The target was a PqqD family protein from Priestia megaterium.

Target sequence: MNFQTSQNVVFTETDGEAVVLDIESGIYFGLDEVGVDIWKLIEQHGSSDKVKKNMLKMYDVQEEVLEVQLHTFLESLLEKGLITSV

Starting nanobody, numbered sequentially along its chain: QVQLVESGGGLVQAGGSLRLSCAVSGRTSSLGAVGWFRQAPGKEREFVAGIILIGGFTYVADSAKGRFTISRDNAKNSVYLQMDSLKPEDTALYYCAAQDLEGPRSILDPRSEYYWGQGTQVTVSS

The two are predicted to dock like this:
């Protein structure tokens, strides 16, 4: 699937913690270190397959586990309008 | 858990100023936002102002823009609401509220999951 970050969303990172915020709706989502990596990969690639491939290079994780966690994470962002499908 | 203690409310003449304080204590390391809501008798609780702790983005309700300013002091775990040019319609019980960073949140929606303070009364006389 292909995604892009929504135009009203800002990403802010301070002291290893991060947030994405839709400045219009006030909806925000806290990101841990893994979530930051996923967000940045969405910005760079926009493809869930490319995000997964890059994450497998960065982390020692089984592909099946990553697929489930990535899907759940992307669905949460999509449901709240922080990313959009294209 | 998280505890919120409001202070600084009181009686003030229209056109006057008050500064509300919210001391936030307990397990504060996982908080995402702190805000102020108010409730006048017979009305629903409404958003006044809020701050996203990571990055410091602030929101002020349209009814308070230009008159109210939200700020924080990280060292004291405190959030402040400076209220200037007060009007009788600002009369309400003012609540400090905090949200966890777990899952998506909305800083503007009083129905979102918040830890709530007990409130401090602000009364603006004409």
């Amino acid at each position: 699937m292909n995604f892009q970050t929504s135009q009203n969303v800002v990403f802010t990172e301070t002291d290893g913690e991060a947030v994405v915020l839709d400045i219009e709706s006030g909806i925000y989502f806290g990101l841990d270190e893994v979530g930051v990596d996923i967000w940045k990969l969405i910005e760079q690639h926009g493809s869930s397959d490319k995000v997964k491939k890059n994450m497998l290079k960065m982390y020692d994780v089984q592909e099946e586990v990553l697929e489930v966690q990535l899907h759940t994470f992307l669905e949460s962002l999509l449901e709240k309008g922080l990313i959009t499908s294209v | 858990q998280v505890q919120l203690v409001e202070s600084g409310g009181g009686l003030v003449q229209a056109g006057g100023s008050l500064r509300l304080s919210c001391a936030v204590s307990g397990r504060t390391s996982s908080l995402g936002a702190v805000g102020w809501f108010r409730q006048a008798p017979g009305k629903e609780r409404e958003f006044v102002a809020g701050i996203i702790l990571i990055g410091g983005f602030t929101y002020v309700a349209d009814s308070a823009k230009g008159r109210f300013t939200i700020s924080r002091d990280n060292a004291k775990n405190s959030v402040y609401l400076q209220m200037d040019s007060l009007k009788p319609e600002d009369t309400a019980l003012y609540y400090c509220a905090a949200q966890d960073l777990e899952g998506p949140r909305s800083i503007l929606d009083p129905r979102s999951e918040y830890y709530w303070g007990q409130g401090t009364q602000v009364t603006v006389s004409s």

None of these binders was made or assayed, so every structure and binding effect is a prediction.

The first variant combined G55K in CDR2 with G103R in CDR3. The binder's Gly55 had grazed target Thr12, and Gly103 had brushed target Tyr28 and Phe29. The pair was predicted to be very harmful, so the starting design remained the parent. No reliable binding mode emerged, perhaps because long, charged side chains did not fit where glycine had allowed a close approach or a tight turn.

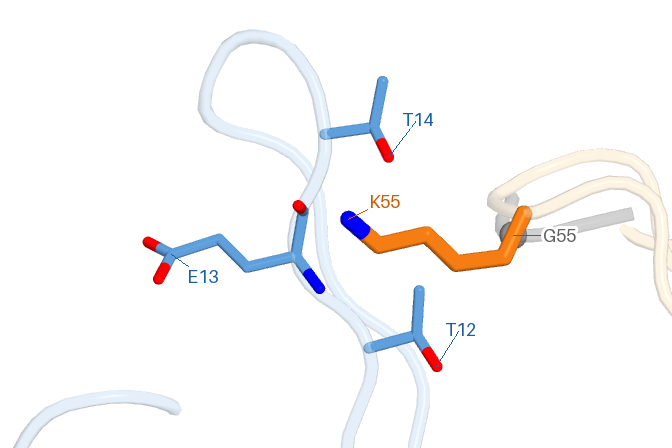
G55K overlaid on the parent's pose near target Thr12, Glu13 and Thr14, with the old residue gray, the new one orange and the target blue. Only one of the repeated predictions is pictured each time, with dashes for its possible hydrogen bonds; the text counts only contacts that most of the models share.

A33L and Y59L came next. In CDR1, Ala33 had rested against target Tyr28, while Tyr59 in CDR2 had covered target Leu21, Ile23 and Gly26 and hydrogen-bonded to the Ile23 backbone. This variant badly underperformed the parent in silico and was dropped. Its placement was uncertain, but leucine may have been too bulky at 33, a poor substitute for a flat ring at 59, or both.

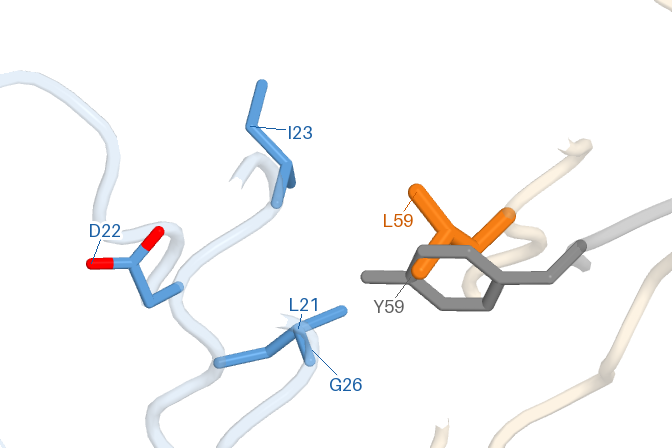
Y59L beside target Leu21, Asp22, Ile23 and Gly26.

I52V shortened a CDR2 residue lying against target Leu21 and Tyr28, and Y59R replaced the ring over Leu21, Ile23 and Gly26. Together they were expected to hurt binding, and neither was kept. The complex could not be modelled with confidence. Removing a methyl group and introducing a charge plausibly made a poorer match for this largely nonpolar patch.

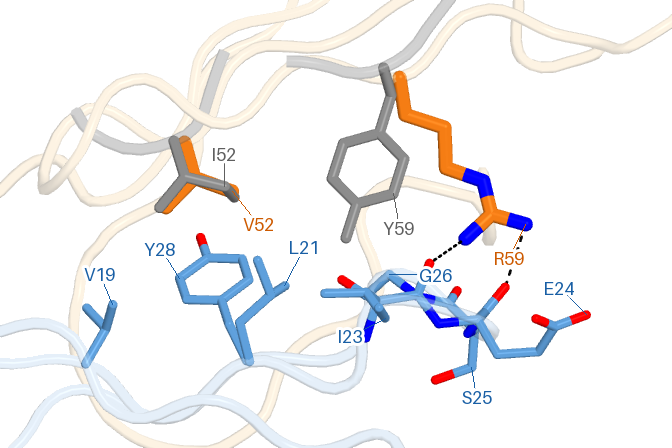
Y59R and I52V among target residues including Leu21, Ile23, Gly26 and Tyr28.

Another variant introduced two tyrosines, F57Y and S106Y. The binder's Phe57 had contacted target Val10 and Leu21, whereas Ser106 had only skimmed the target from Ser25 to Tyr28. Binding was predicted to be severely impaired, and the parent stood. No dependable pose was found. An added hydroxyl can be costly to bury, as might have happened at 57, and a large ring may have crowded position 106.

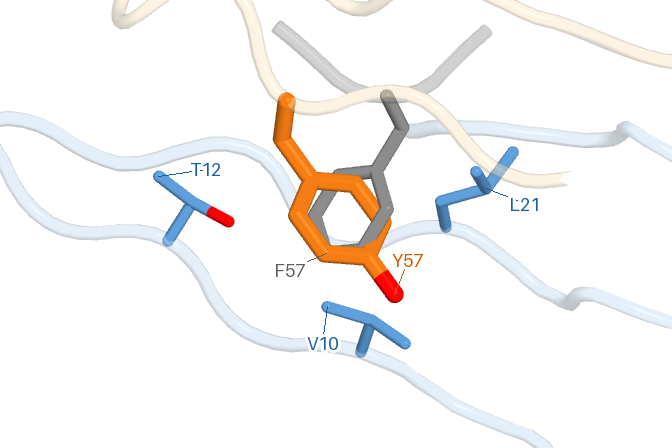
F57Y with target Val10, Thr12 and Leu21.

P104A and R105K altered neighbours in CDR3. Pro104 had leaned on target Phe29 and Lys80, and Arg105 had lain against target Tyr28, sharing a backbone-to-backbone hydrogen bond with it. The mutations were predicted to be helpful, and this variant became the parent. Ala104 and Lys105 kept the same contacts, which therefore did not explain the gain. Losing proline's rigid ring may have let the loop settle more comfortably along the target strand, although either mutation could have been responsible.

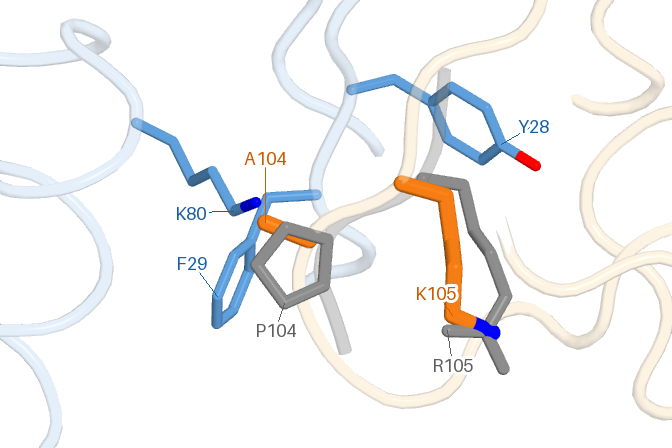
P104A and R105K against target Tyr28, Phe29 and Lys80.

Y59F removed the hydroxyl from the binder tyrosine that had hydrogen-bonded to target Ile23, and S106E lengthened the serine lying loosely along target residues 25 to 28. The variant outperformed its parent in silico, so both mutations were carried forward. Phe59 lost the hydrogen bond but still covered Leu21, Ile23 and Gly26. Glu106 settled against target Ile27, and the binder's Ile54 gained contact with target Thr12. The hydrogen bond thus appeared dispensable, and glutamate's methylene groups may have supplied packing that serine could not.

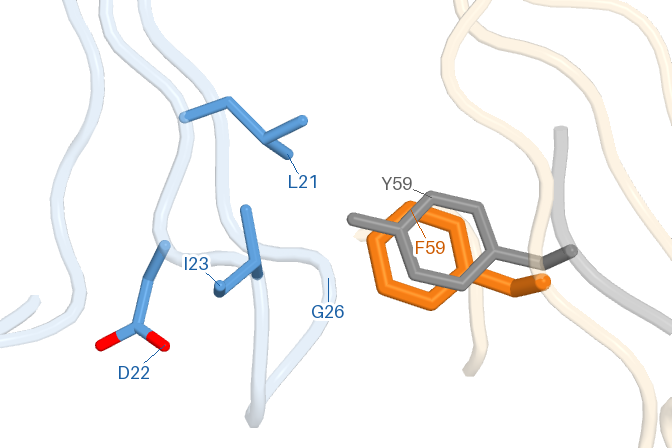
Y59F next to target Leu21, Asp22, Ile23 and Gly26.

K105R restored arginine opposite target Tyr28, while L108I reshaped a CDR3 residue touching target Ser25 and Gly26. The combination was predicted to be damaging and was set aside. Arg105 made the same contacts as lysine, but Ile108 retained only a faint touch on Ser25. The binder's Phe57 also picked up target Val10 again. Moving the side-chain branch closer to the backbone at 108 may have cost useful packing, though the reversion could also have contributed.

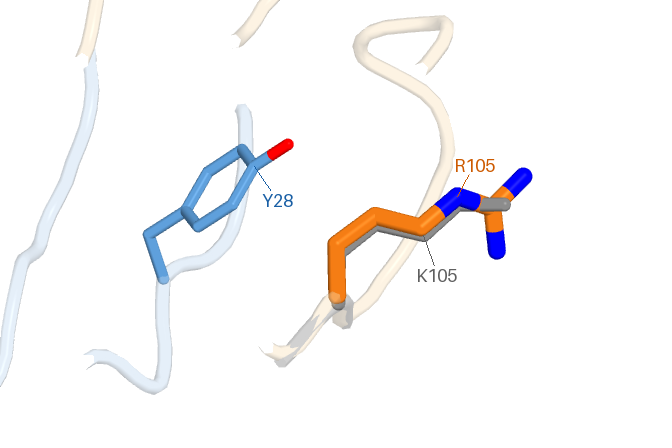
K105R alongside target Tyr28.

G32Y placed a ring at a CDR1 glycine that had just reached target Tyr28, and F57M replaced the binder ring then resting on target Leu21 and Ile23. These mutations were expected to hurt considerably, leaving the parent unchanged. The nanobody had no well-defined position on the target. Tyrosine may have lacked room at 32, and flexible methionine may have covered the hydrophobic surface less well than phenylalanine.

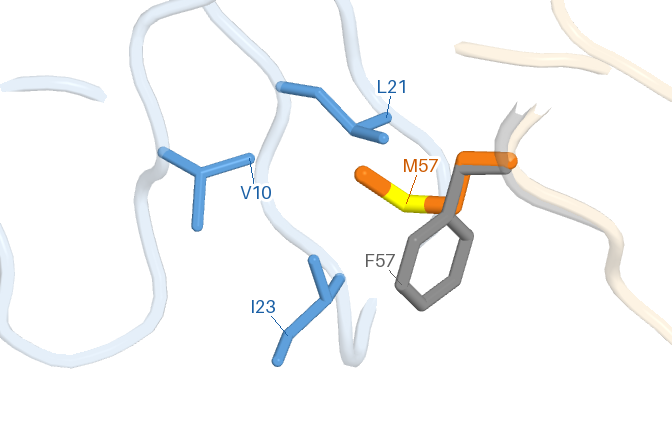
F57M superimposed on the parent's pose, with target Val10, Leu21 and Ile23.

S29R was tried with I54V. Ser29 in CDR1 had made glancing contact with target Glu17, and Ile54 in CDR2 had sat against target Thr12, Glu17, Ala18 and Val19. The pair was predicted to improve binding and was adopted into the parent. Val54 preserved those contacts with a smaller side chain, while Arg29 found no lasting partner. A neater fit at 54 or longer-range attraction between arginine and the acidic target was possible, but the contacts established neither.

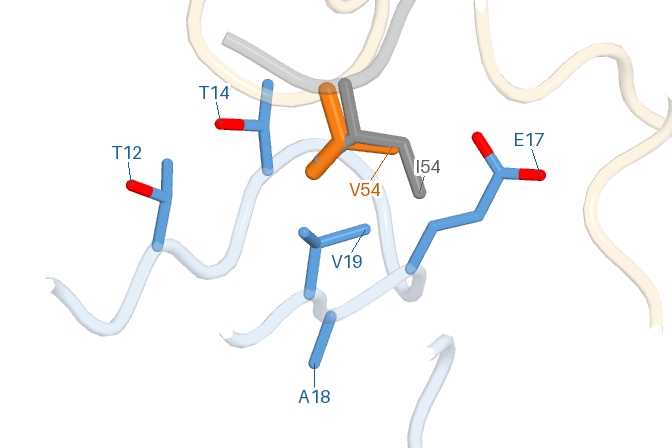
I54V amid target Thr12, Thr14, Glu17, Ala18 and Val19.

G32A added a methyl group to the binder glycine bordering target Tyr28. Its companion, I107M, changed a CDR3 residue that had pressed against target Gly26 and formed a main-chain hydrogen bond with it. In silico, the variant underperformed by a wide margin and was discarded. Ala32 now met Tyr28, but the binder's Leu101 lost that residue, and Met107 kept only the hydrogen bond. CDR2 contacts shifted too: Val54 traded target Ala18 for Glu13, and Phe57 gained target Val10 and Thr12. The new contacts may have reflected a binder nudged out of its preferred seat.

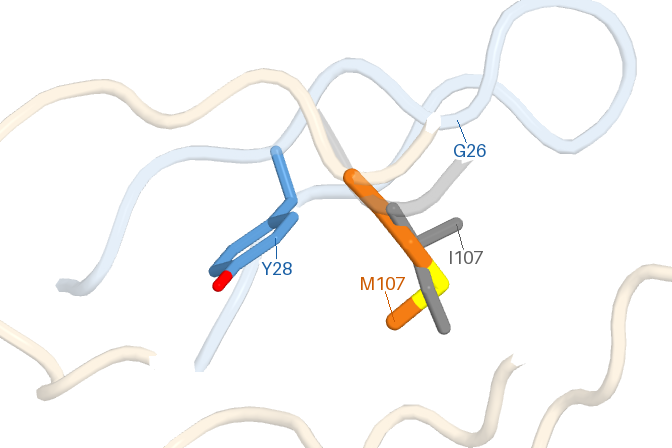
I107M near target Gly26 and Tyr28.

F59W enlarged the binder ring over target Leu21, Ile23 and Gly26, and K105I put a branched residue where the binder's backbone paired with target Tyr28. The prediction was that this would be highly damaging, so the parent was retained. With no trustworthy pose, the cause remained open. Tryptophan may have outgrown the site, or isoleucine may have disturbed the loop's fit against Tyr28.

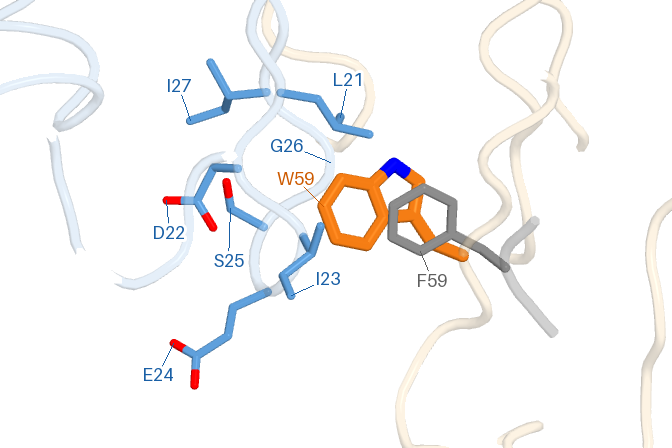
F59W beside the target stretch from Leu21 to Ile27.

L101H and A104Y both fell in CDR3, where Leu101 had touched target Tyr28 and Gly30 and Ala104 had met target Phe29 and Lys80. They were predicted to impair binding greatly and were not kept. The binding mode became unclear. Histidine would have made a nonpolar contact more polar, and tyrosine may have been too large for a space that had accepted proline and alanine.

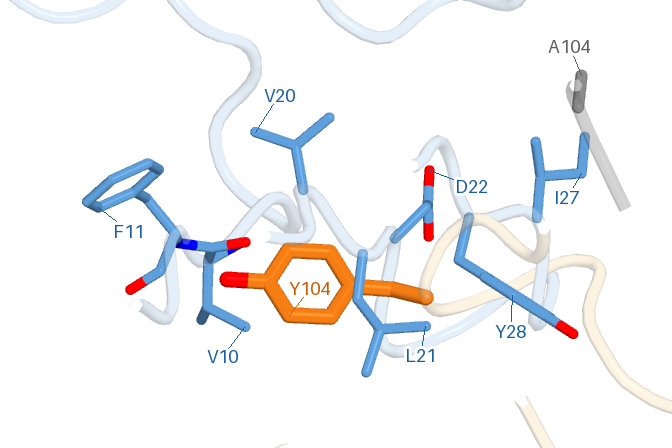
A104Y laid onto the parent's pose, with target residues including Phe11, Val20, Ile27 and Tyr28.

G103Q gave a side chain to the binder glycine skirting target Tyr28, Phe29 and Gly30, while E106V replaced the glutamate lying on target Ile27. This pairing was predicted to be strongly harmful and was abandoned. Val106 still contacted Ile27, but Gln103 only brushed Tyr28. Glutamine may have lifted the loop away from the strand, or valine may have lacked glutamate's reach and charge.

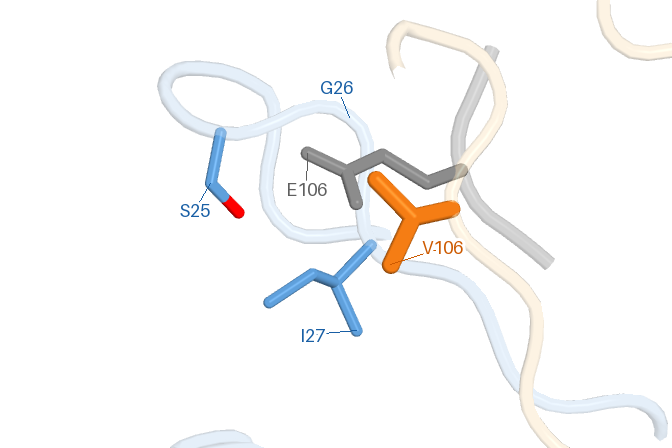
E106V with target Ser25, Gly26 and Ile27.

In CDR2, G55T changed a glycine at the edge of target Thr12 and Thr14, and F57G removed the ring contacting target Leu21 and Ile23. The variant heavily underperformed in silico, and the parent stayed. It could not be placed reliably. Losing the ring probably left hydrophobic surface uncovered, while threonine may have strained a turn suited to glycine.

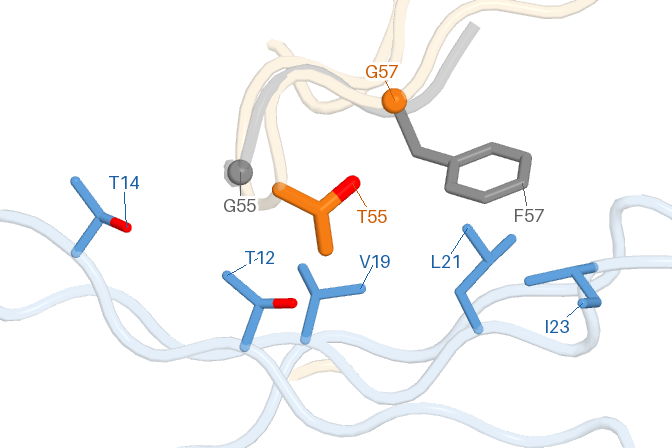
G55T and F57G overlaid on the parent's pose, with target Thr12, Thr14, Val19, Leu21 and Ile23.

F59R and I107T made two binder positions more polar. Phe59 had covered target Leu21, Ile23 and Gly26, and Ile107 had engaged Gly26 through both packing and a backbone hydrogen bond. The mutations were expected to hurt badly and were rejected. No convincing complex resulted, possibly because both withdrew nonpolar surface from around the same target loop.

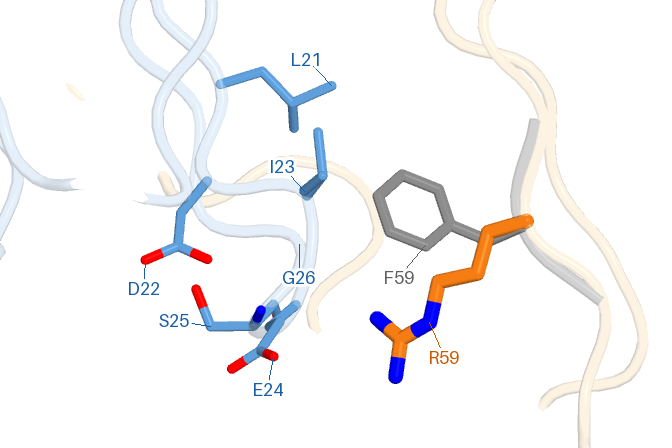
F59R superimposed on the parent's pose beside target Leu21 through Gly26.

V54L enlarged the binder residue against target Thr12, Glu17, Ala18 and Val19, and A104G removed the methyl group from the one touching target Phe29 and Lys80. Predicted to be very damaging, the pair was not carried forward. Its pose was unresolved. Leucine lacks the β-branch shared by isoleucine and valine and may have fitted poorly, while glycine may have left CDR3 too flexible.

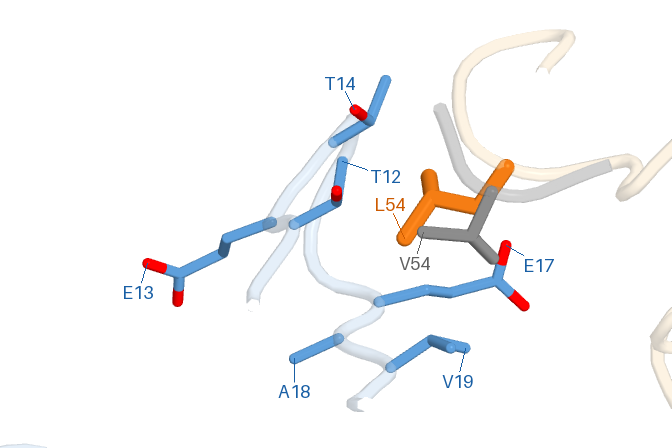
V54L laid onto the parent's pose among target residues including Thr12, Glu17, Ala18 and Val19.

The best design carried S29R, I54V, Y59F, P104A, R105K and S106E. It far outperformed the starting nanobody in silico, although its interface was modelled with only moderate confidence.

Final sequence: QVQLVESGGGLVQAGGSLRLSCAVSGRTRSLGAVGWFRQAPGKEREFVAGIILVGGFTFVADSAKGRFTISRDNAKNSVYLQMDSLKPEDTALYYCAAQDLEGAKEILDPRSEYYWGQGTQVTVSS

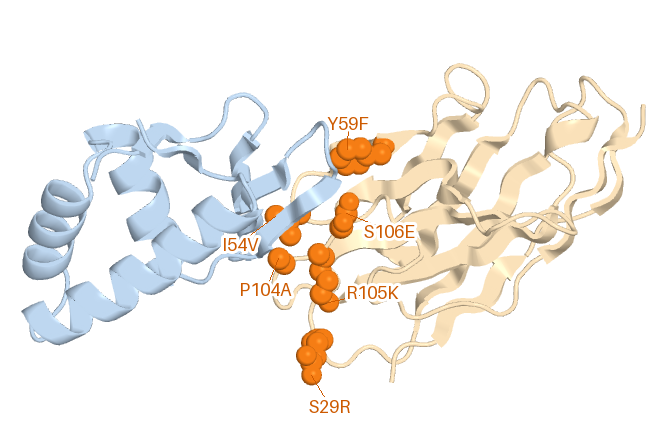
The final complex, with the target pale blue, the binder pale orange and side chains that differ from the start shown as orange spheres.

The predictions favored a binder that covered the target's nonpolar surface around Leu21, Ile23 and Tyr28 while pairing with its backbone at Gly26 and Tyr28. Because mutations came in pairs, the preferences at single positions remained inferences. In CDR2, they pointed to isoleucine at 52, a compact β-branched residue at 54 and phenylalanine at both 57 and 59.

In CDR3, Lys105 and Ile107 supplied the backbone hydrogen bonds, supported by a small alanine at 104, glutamate at 106 and leucines at 101 and 108. The binder's Ala33 and Gln99 helped surround target Tyr28, and its Ser30 hydrogen-bonded to target Glu17. The predictions argued against adding side chains at binder glycines 32, 55 and 103, placing bulk at 33 or 104, and exchanging the rings at 57 and 59 for charged, aliphatic or larger residues. Above all, they favored close-fitting nonpolar side chains around an undisturbed backbone pairing.